Student: The target is a TNase-like domain-containing protein from the Sinorhizobium/Ensifer group.

Target sequence: MHKRLFVIAALAVATNPHAVTSAKAGGNINIIDGDTIRMNGITIRIMELDTPETFRSRCENELVLGLAAKKHLRSLIDSGMVTYEATGTDRYGRTLAKVHVGDINVGQQMIRDGFALRYQPGKDAKLARLRHWCGPDAGLDDTWKNTGTK

Starting minibinder: MKDSFVFQLVFDADDVEDKEYVKELIDRMGVDVLGYKEEDGNLELFLEIEKRKKQSDKAFELYADNVMEQFKSVGKIEVKDSDDDSSYLFEFE

In silico complex, binder last:
């Protein structure tokens, strides 16, 4: 007379979308740049914004502004539960997504806070954003990458 | 003021996800890979960042800190100050 039934009590599961959303919030979120994060092994390009570059900056002001944007994104990401909605994949394999912290759309908040510009496609729009950060004489073919030995 | 930093990054050689992330970071950053070796289940990379022409000392320090901070999420970092210790060795492939 021994019950071998240990009901694994778990579980009732509640698998609702909220549980999935909670599972995506985590302390393992790396901020790569002001518009790019990595979480759960996935590199996410946050849609609808562009931020100054921090690794291949075309001017020193772009680096300074990009580090400020990266720090600001860190503070938003750390302020609550992070969720994302994937909307595609780019040709480099990055997940394109809208990212939220709580009810806040992170991309829109970065723009409102003055750390990012709205993304527009095409070289002319990219040049205009670069000139916003680096001044009117900046060009996309600038040699800030220095072609000599590093 | 130094015109370059050399640092070693050590991480699990069998972690495919971390290898892919490190490769993405190196491509994005434009750092120089001086060499690497695999030892005791770890991959050891030797990386160099150089001050660009006309880059201020302050901007170079900000850039270098940004690079090293990014790699800390993957593995252990040890700065190899070339002025302090010219005896360290590089392996190249």
């Amino acid at each position: 007379m021994h019950k071998r039934l240990f009901v694994i009590a778990a579980l009732a599961v509640a698998t609702n979308p909220h549980a999935v959303t909670s599972a995506k919030a985590g302390g393992n979120i790396n901020i790569i740049d002001g518009d790019t994060i990595r979480m759960n092994g996935i590199t996410i390009r946050i849609m609808e914004l562009d931020t100054p570059e921090t690794f291949r900056s075309r001017c020193e002001n772009e680096l300074v502004l990009g580090l400020a944007a990266k720090k600001h994104l860190r503070s938003l990401i750390d302020s609550g539960m992070v969720t994302y909605e994937a909307t595609g994949t780019d040709r480099y394999g990055r997940t394109l997504a809208k990212v939220h912290v709580g009810d806040i759309n992170v991309g829109q908040q970065m723009i409102r806070d003055g750390f990012a510009l709205r993304y527009q496609p095409g070289k002319d729009a990219k040049l205009a954003r670069l000139r916003h950060w680096c001044g009117p004489d900046a060009g996309l073919d600038d040699t800030w990458k220095n072609t000599g030995t590093k | 003021m130094k015109d370059s930093f050399v640092f070693q990054l050590v991480f699990d050689a069998d972690d495919v996800e971390d290898k892919e992330y490190v490769k993405e970071l190196i491509d994005r950053m434009g750092v120089d890979v001086l060499g690497y070796k695999e030892e005791d289940g770890n991959l050891e990379l030797f990386l160099e960042i150089e001050k660009r022409k006309k880059q201020s000392d302050k901007a170079f320090e900000l850039y270098a800190d940004n690079v090293m901070e990014q790699f800390k999420s993957v593995g252990k970092i040890e700065v190899k100050d070339s002025d302090d210790d010219s005896s360290y060795l590089f392996e190249f492939e």

Tutor: All structures and binding effects here are computed, not measured, and may be mistaken.

Student: What do Y21F and Q70T do? The binder's Y21 rests on the target's I32 and R38, while Q70 touches target F55 and hydrogen-bonds to K70 and the I31 backbone.

Tutor: They are predicted to boost binding, so this becomes the parent sequence. F21 keeps the same partners, suggesting the hydroxyl is dispensable. T70 loses only the I31 bond, and binder R52 gains a bond to the target's W144 backbone. Neither edit can be credited alone.

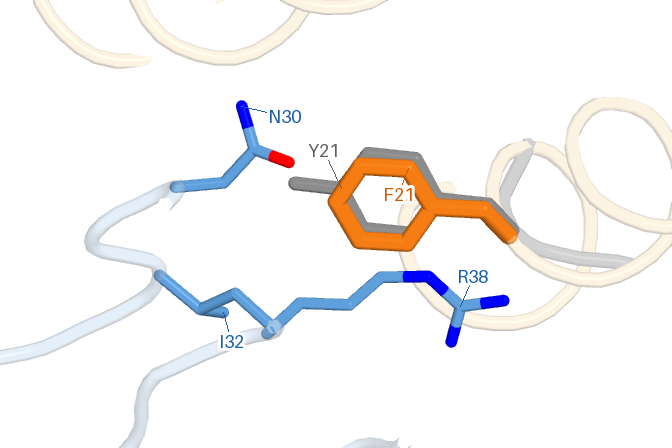
Y21F beside target N30, I32 and R38, with the old side chain gray, the new one orange and target residues blue. Dashes in these pictures mark polar contacts in a single prediction; only those that persist from model to model count as bonds in the text.

Student: Next come S56N, A59K, N66Q and S73G. S56 and A59 meet target E60, N66 contacts target T54, F55, L67 and K70, and S73 bonds to target N30.

Tutor: The design ranks lower and is dropped. The binder shifts, and its hydrogen bonds to target E60, K70 and N30 disappear, though Q66 reaches N146. The original short polar side chains probably fit their partners better.

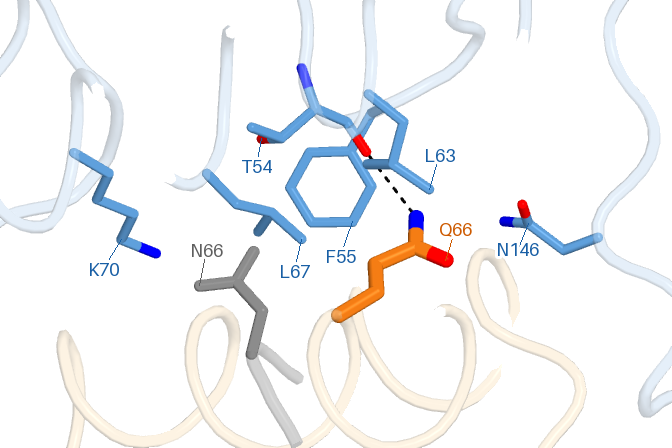
N66Q with target T54, F55, L67, K70 and N146.

Student: What about R28I, G30R, Q55M and K58R? R28 lies on target I32 and F55, near R94. G30 grazes target R56, Q55 touches target W144, and K58 has no lasting partner.

Tutor: The predicted effect is positive, and all are carried forward. I28 stays on target F55 without crowding R94 with positive charge, M55 lies against W144, and R58 forms a salt bridge with E60. Less repulsion and greasier packing may help, although R30 now meets the like-charged target R56.

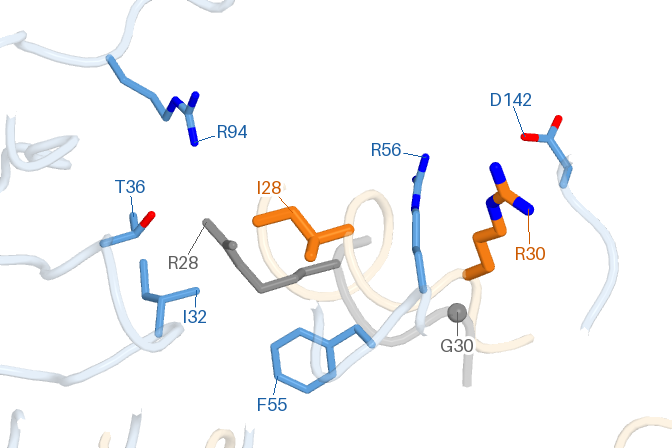
R28I and G30R with target I32, F55, R56 and R94.

Student: And F21I with V67E? F21 covers target N30, I32 and R38, and V67 touches target F55.

Tutor: The ranking holds level, so the parent sequence stays. In a shifted pose, I21 retains only R38 and E67 still touches F55. A new salt bridge from binder R30 to target D142 may offset the lost packing.

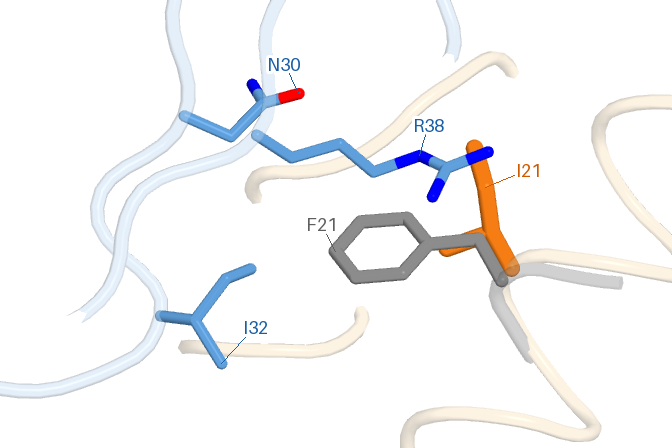
F21I with target N30, I32 and R38.

Student: How do E24P and M29L fare? E24 pairs with target R38 and bonds to T43, while M29 sits on target F55.

Tutor: They are predicted to diminish binding and are discarded. L29 still reaches F55, but P24 has no stable contact and the binder moves. Proline removes the charge and can distort a helix, making it the likelier cause, though the edits are not separated.

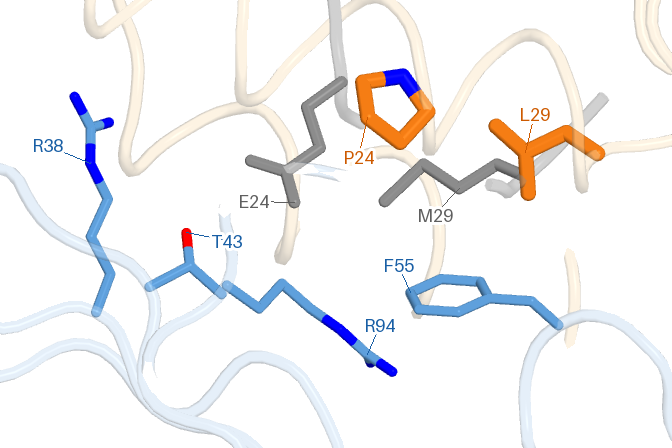
E24P and M29L with target R38, T43 and F55.

Student: Take R30W and R52H. R30 lies against target R56, and R52 against target W144.

Tutor: Predicted binding is about the same, and neither is kept. W30 finds no regular partner and H52 only brushes W144. Relieving the repulsion may balance the lost contact.

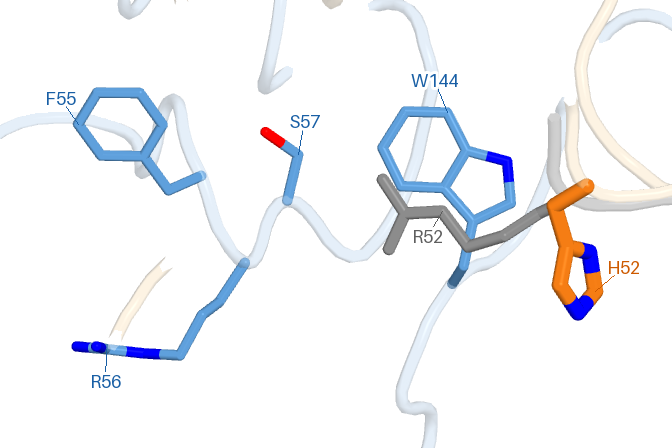
R52H with target F55, R56, S57 and W144.

Student: Suppose R30W, again replacing the arginine by target R56, comes with S73H, where serine bonds to target N30?

Tutor: The predicted effect is neutral, leaving the parent sequence in place. W30 now lies against target R56, W144 and K145, and H73 touches N30 without the hydrogen bond. With tryptophan settling so differently between steps, this site seems loosely constrained.

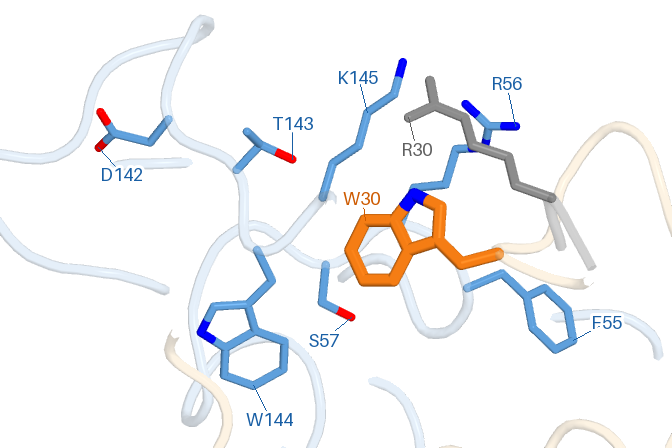
R30W with target R56, W144 and K145.

Student: What of E17P and R58F? E17's backbone bonds to target R38, and R58 pairs with target E60.

Tutor: The design ranks alongside the parent sequence and is set aside. Both interactions go, but the binder shifts and its D18 pairs with target R38, perhaps compensating.

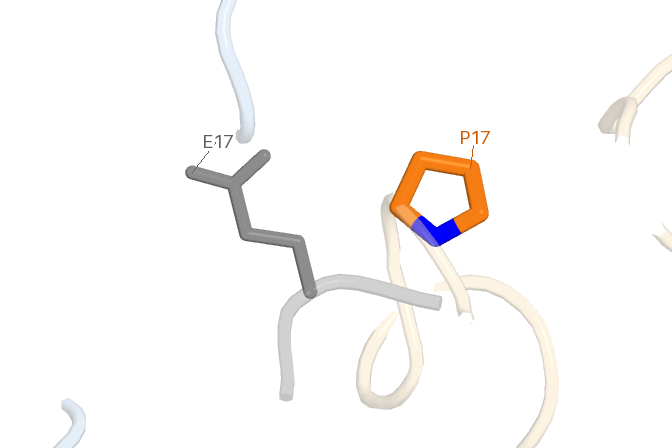
E17P, with the old binder laid onto the new pose and no target residue close enough to draw.

Student: Then D12N and R58I? D12 has no lasting target contact, and R58 has its salt bridge to target E60.

Tutor: No real change is predicted, so neither is adopted. Neither new residue engages the target, while binder R30 and R52 pair with target D142. The E60 salt bridge again looks replaceable.

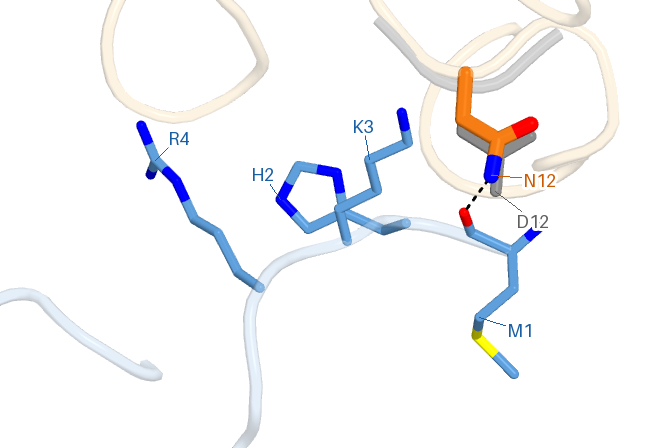
D12N with target M1, H2, K3 and R4.

Student: Consider V16S, E17D, R52P and K54G. V16 has no partner, E17's backbone bonds to target R38, R52 rests on target W144, and K54 skims it.

Tutor: These leave the ranking about where it is and are not retained. D17 pairs with target R38 and G54's backbone bonds to W144, but P52 loses contact and binder S56 releases E60. Gains and losses plausibly cancel.

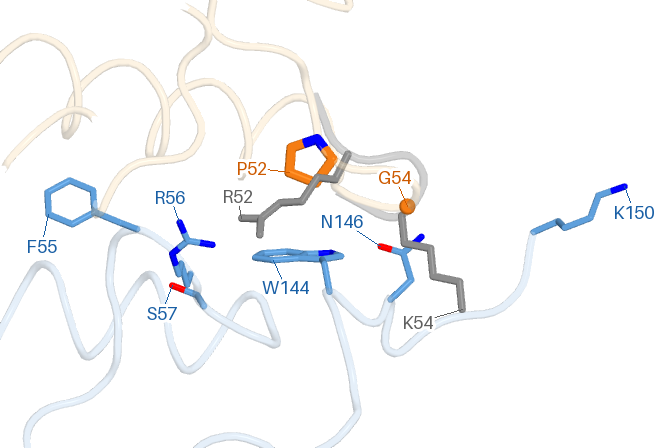
R52P and K54G with target R56, S57, W144 and N146.

Student: How about A59F and L62A? A59 nestles against target E60 and W144, and L62 against target L67.

Tutor: The predicted effect is negative, so the parent sequence stands. F59 adds contact with target S57 and L63, but A62 hardly reaches L67 and the binder shifts. Crowding at 59, lost hydrophobic packing at 62, or both could be responsible.

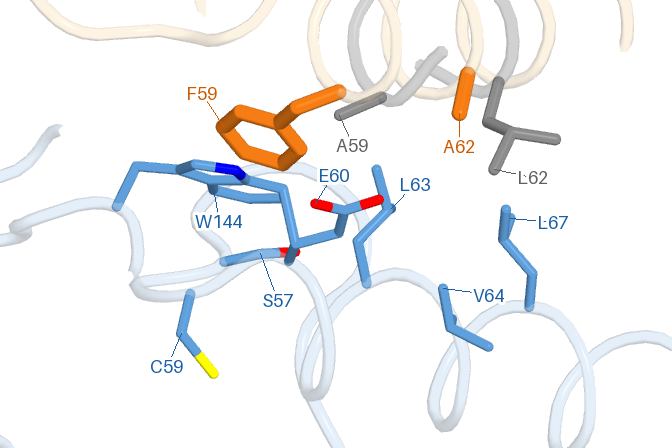
A59F and L62A with target S57, E60, L63, L67 and W144.

Student: What happens with D14N and V67I? D14 has no stable target contact, and V67 touches target F55.

Tutor: The result ranks higher and becomes the parent sequence. N14 stays unengaged and I67 stays on F55. Binder S73 gains a backbone bond to target N30, while binder N66 leaves F55. The larger isoleucine may fit the ring more snugly, but the charge removed at 14 could also matter.

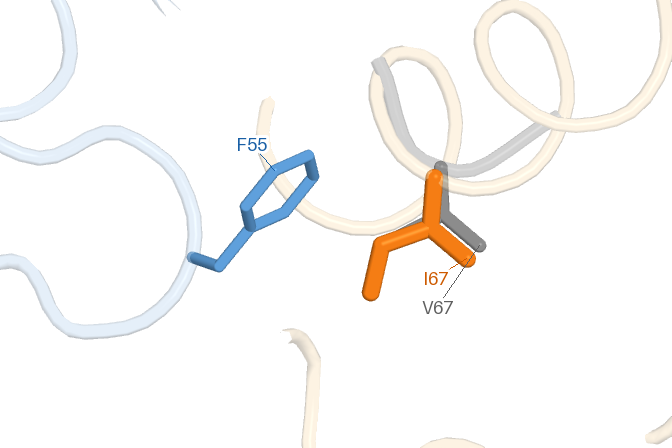
V67I with target F55.

Student: And V6Y with S87E? Neither old residue holds onto the target.

Tutor: Predicted binding is essentially unchanged, and both are dropped. The replacements also stay off the target. Binder S73 loses a hydrogen bond to target N30, at no evident cost.

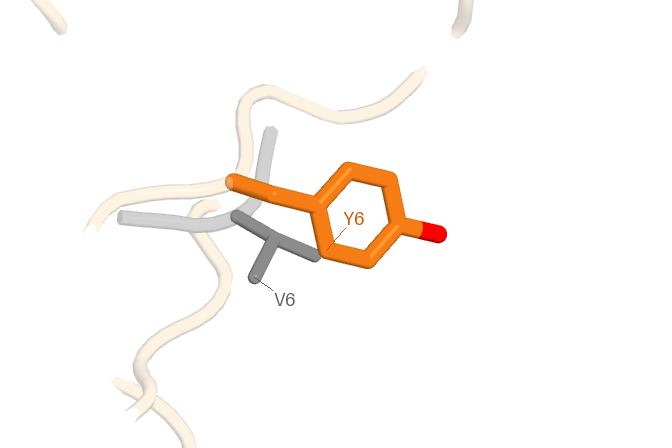
V6Y, with no target residue close enough to draw.

Student: What do D27L and K54G do? D27 lacks a lasting partner, and K54 grazes target W144 and N146.

Tutor: The ranking hardly moves, so they are not kept. L27 stays unengaged, and G54's backbone bonds to both target residues. That gain may be offset as binder R52 approaches the positive target R56 and S73 loses its backbone bond to target N30.

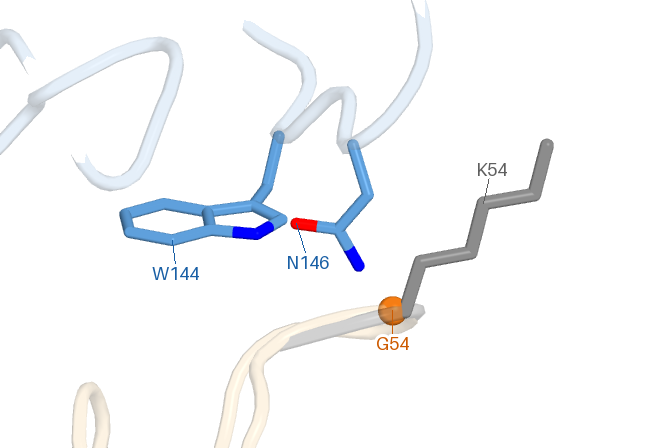
K54G with target W144 and N146.

Student: What about F5V and E61R? Neither F5 nor E61 keeps contact with the target.

Tutor: The predicted effect is negligible, and the parent sequence remains. Neither replacement engages the target, which probably explains why.

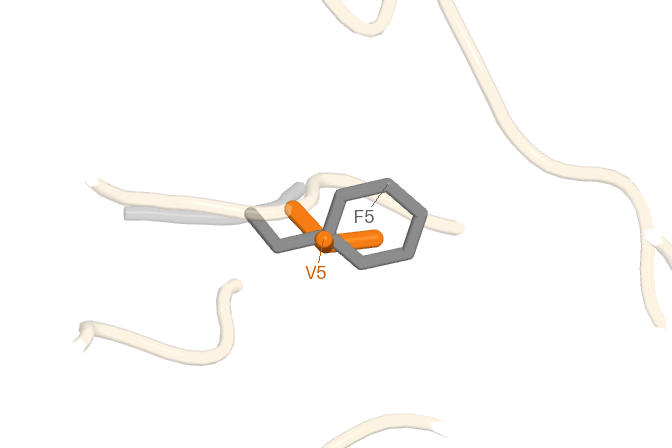
F5V, with no target residue close enough to draw.

Student: Which design is best overall?

Tutor: The one carrying D14N, Y21F, R28I, G30R, Q55M, K58R, V67I and Q70T. It ranks far higher than the start, with a confidently predicted interface.

Final sequence: MKDSFVFQLVFDANDVEDKEFVKELIDIMRVDVLGYKEEDGNLELFLEIEKRKKMSDRAFELYADNIMETFKSVGKIEVKDSDDDSSYLFEFE

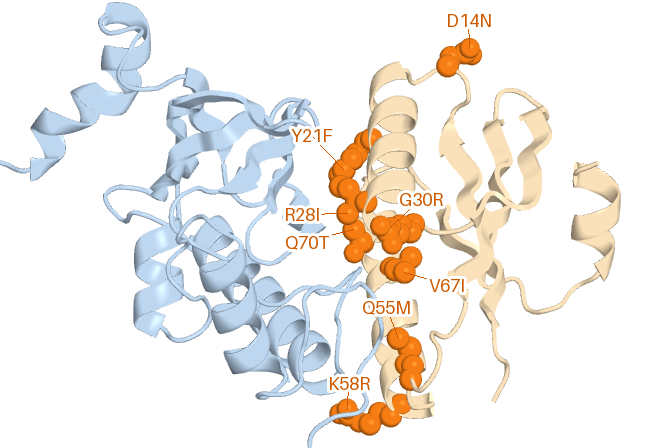
The whole final complex, with the target pale blue, the binder pale orange and side chains that differ from the start as orange spheres.

Student: So what does this target want from a binder?

Tutor: The predictions favor a largely hydrophobic cradle for target F55, formed by binder I28, M29, Y63, I67 and T70. Nearby, binder F21 and L25 cover target I32, L62 meets target L67, and M55 and a small A59 lie against target W144.

They also favor matched polar partners: an acidic binder E24 for target R38 and T43, and short hydrogen-bonding side chains, with S56 for target E60, N66 for target T54 and K70, and S73 for target N30. The binder's arginines at 30, 52 and 58 appear replaceable.

Since edits come in groups, the cautions are inferences: avoid proline at binder position 24, bulk at 59, shrinking L62, changing the short polar residues together, and positive charge at 28, close to target R94.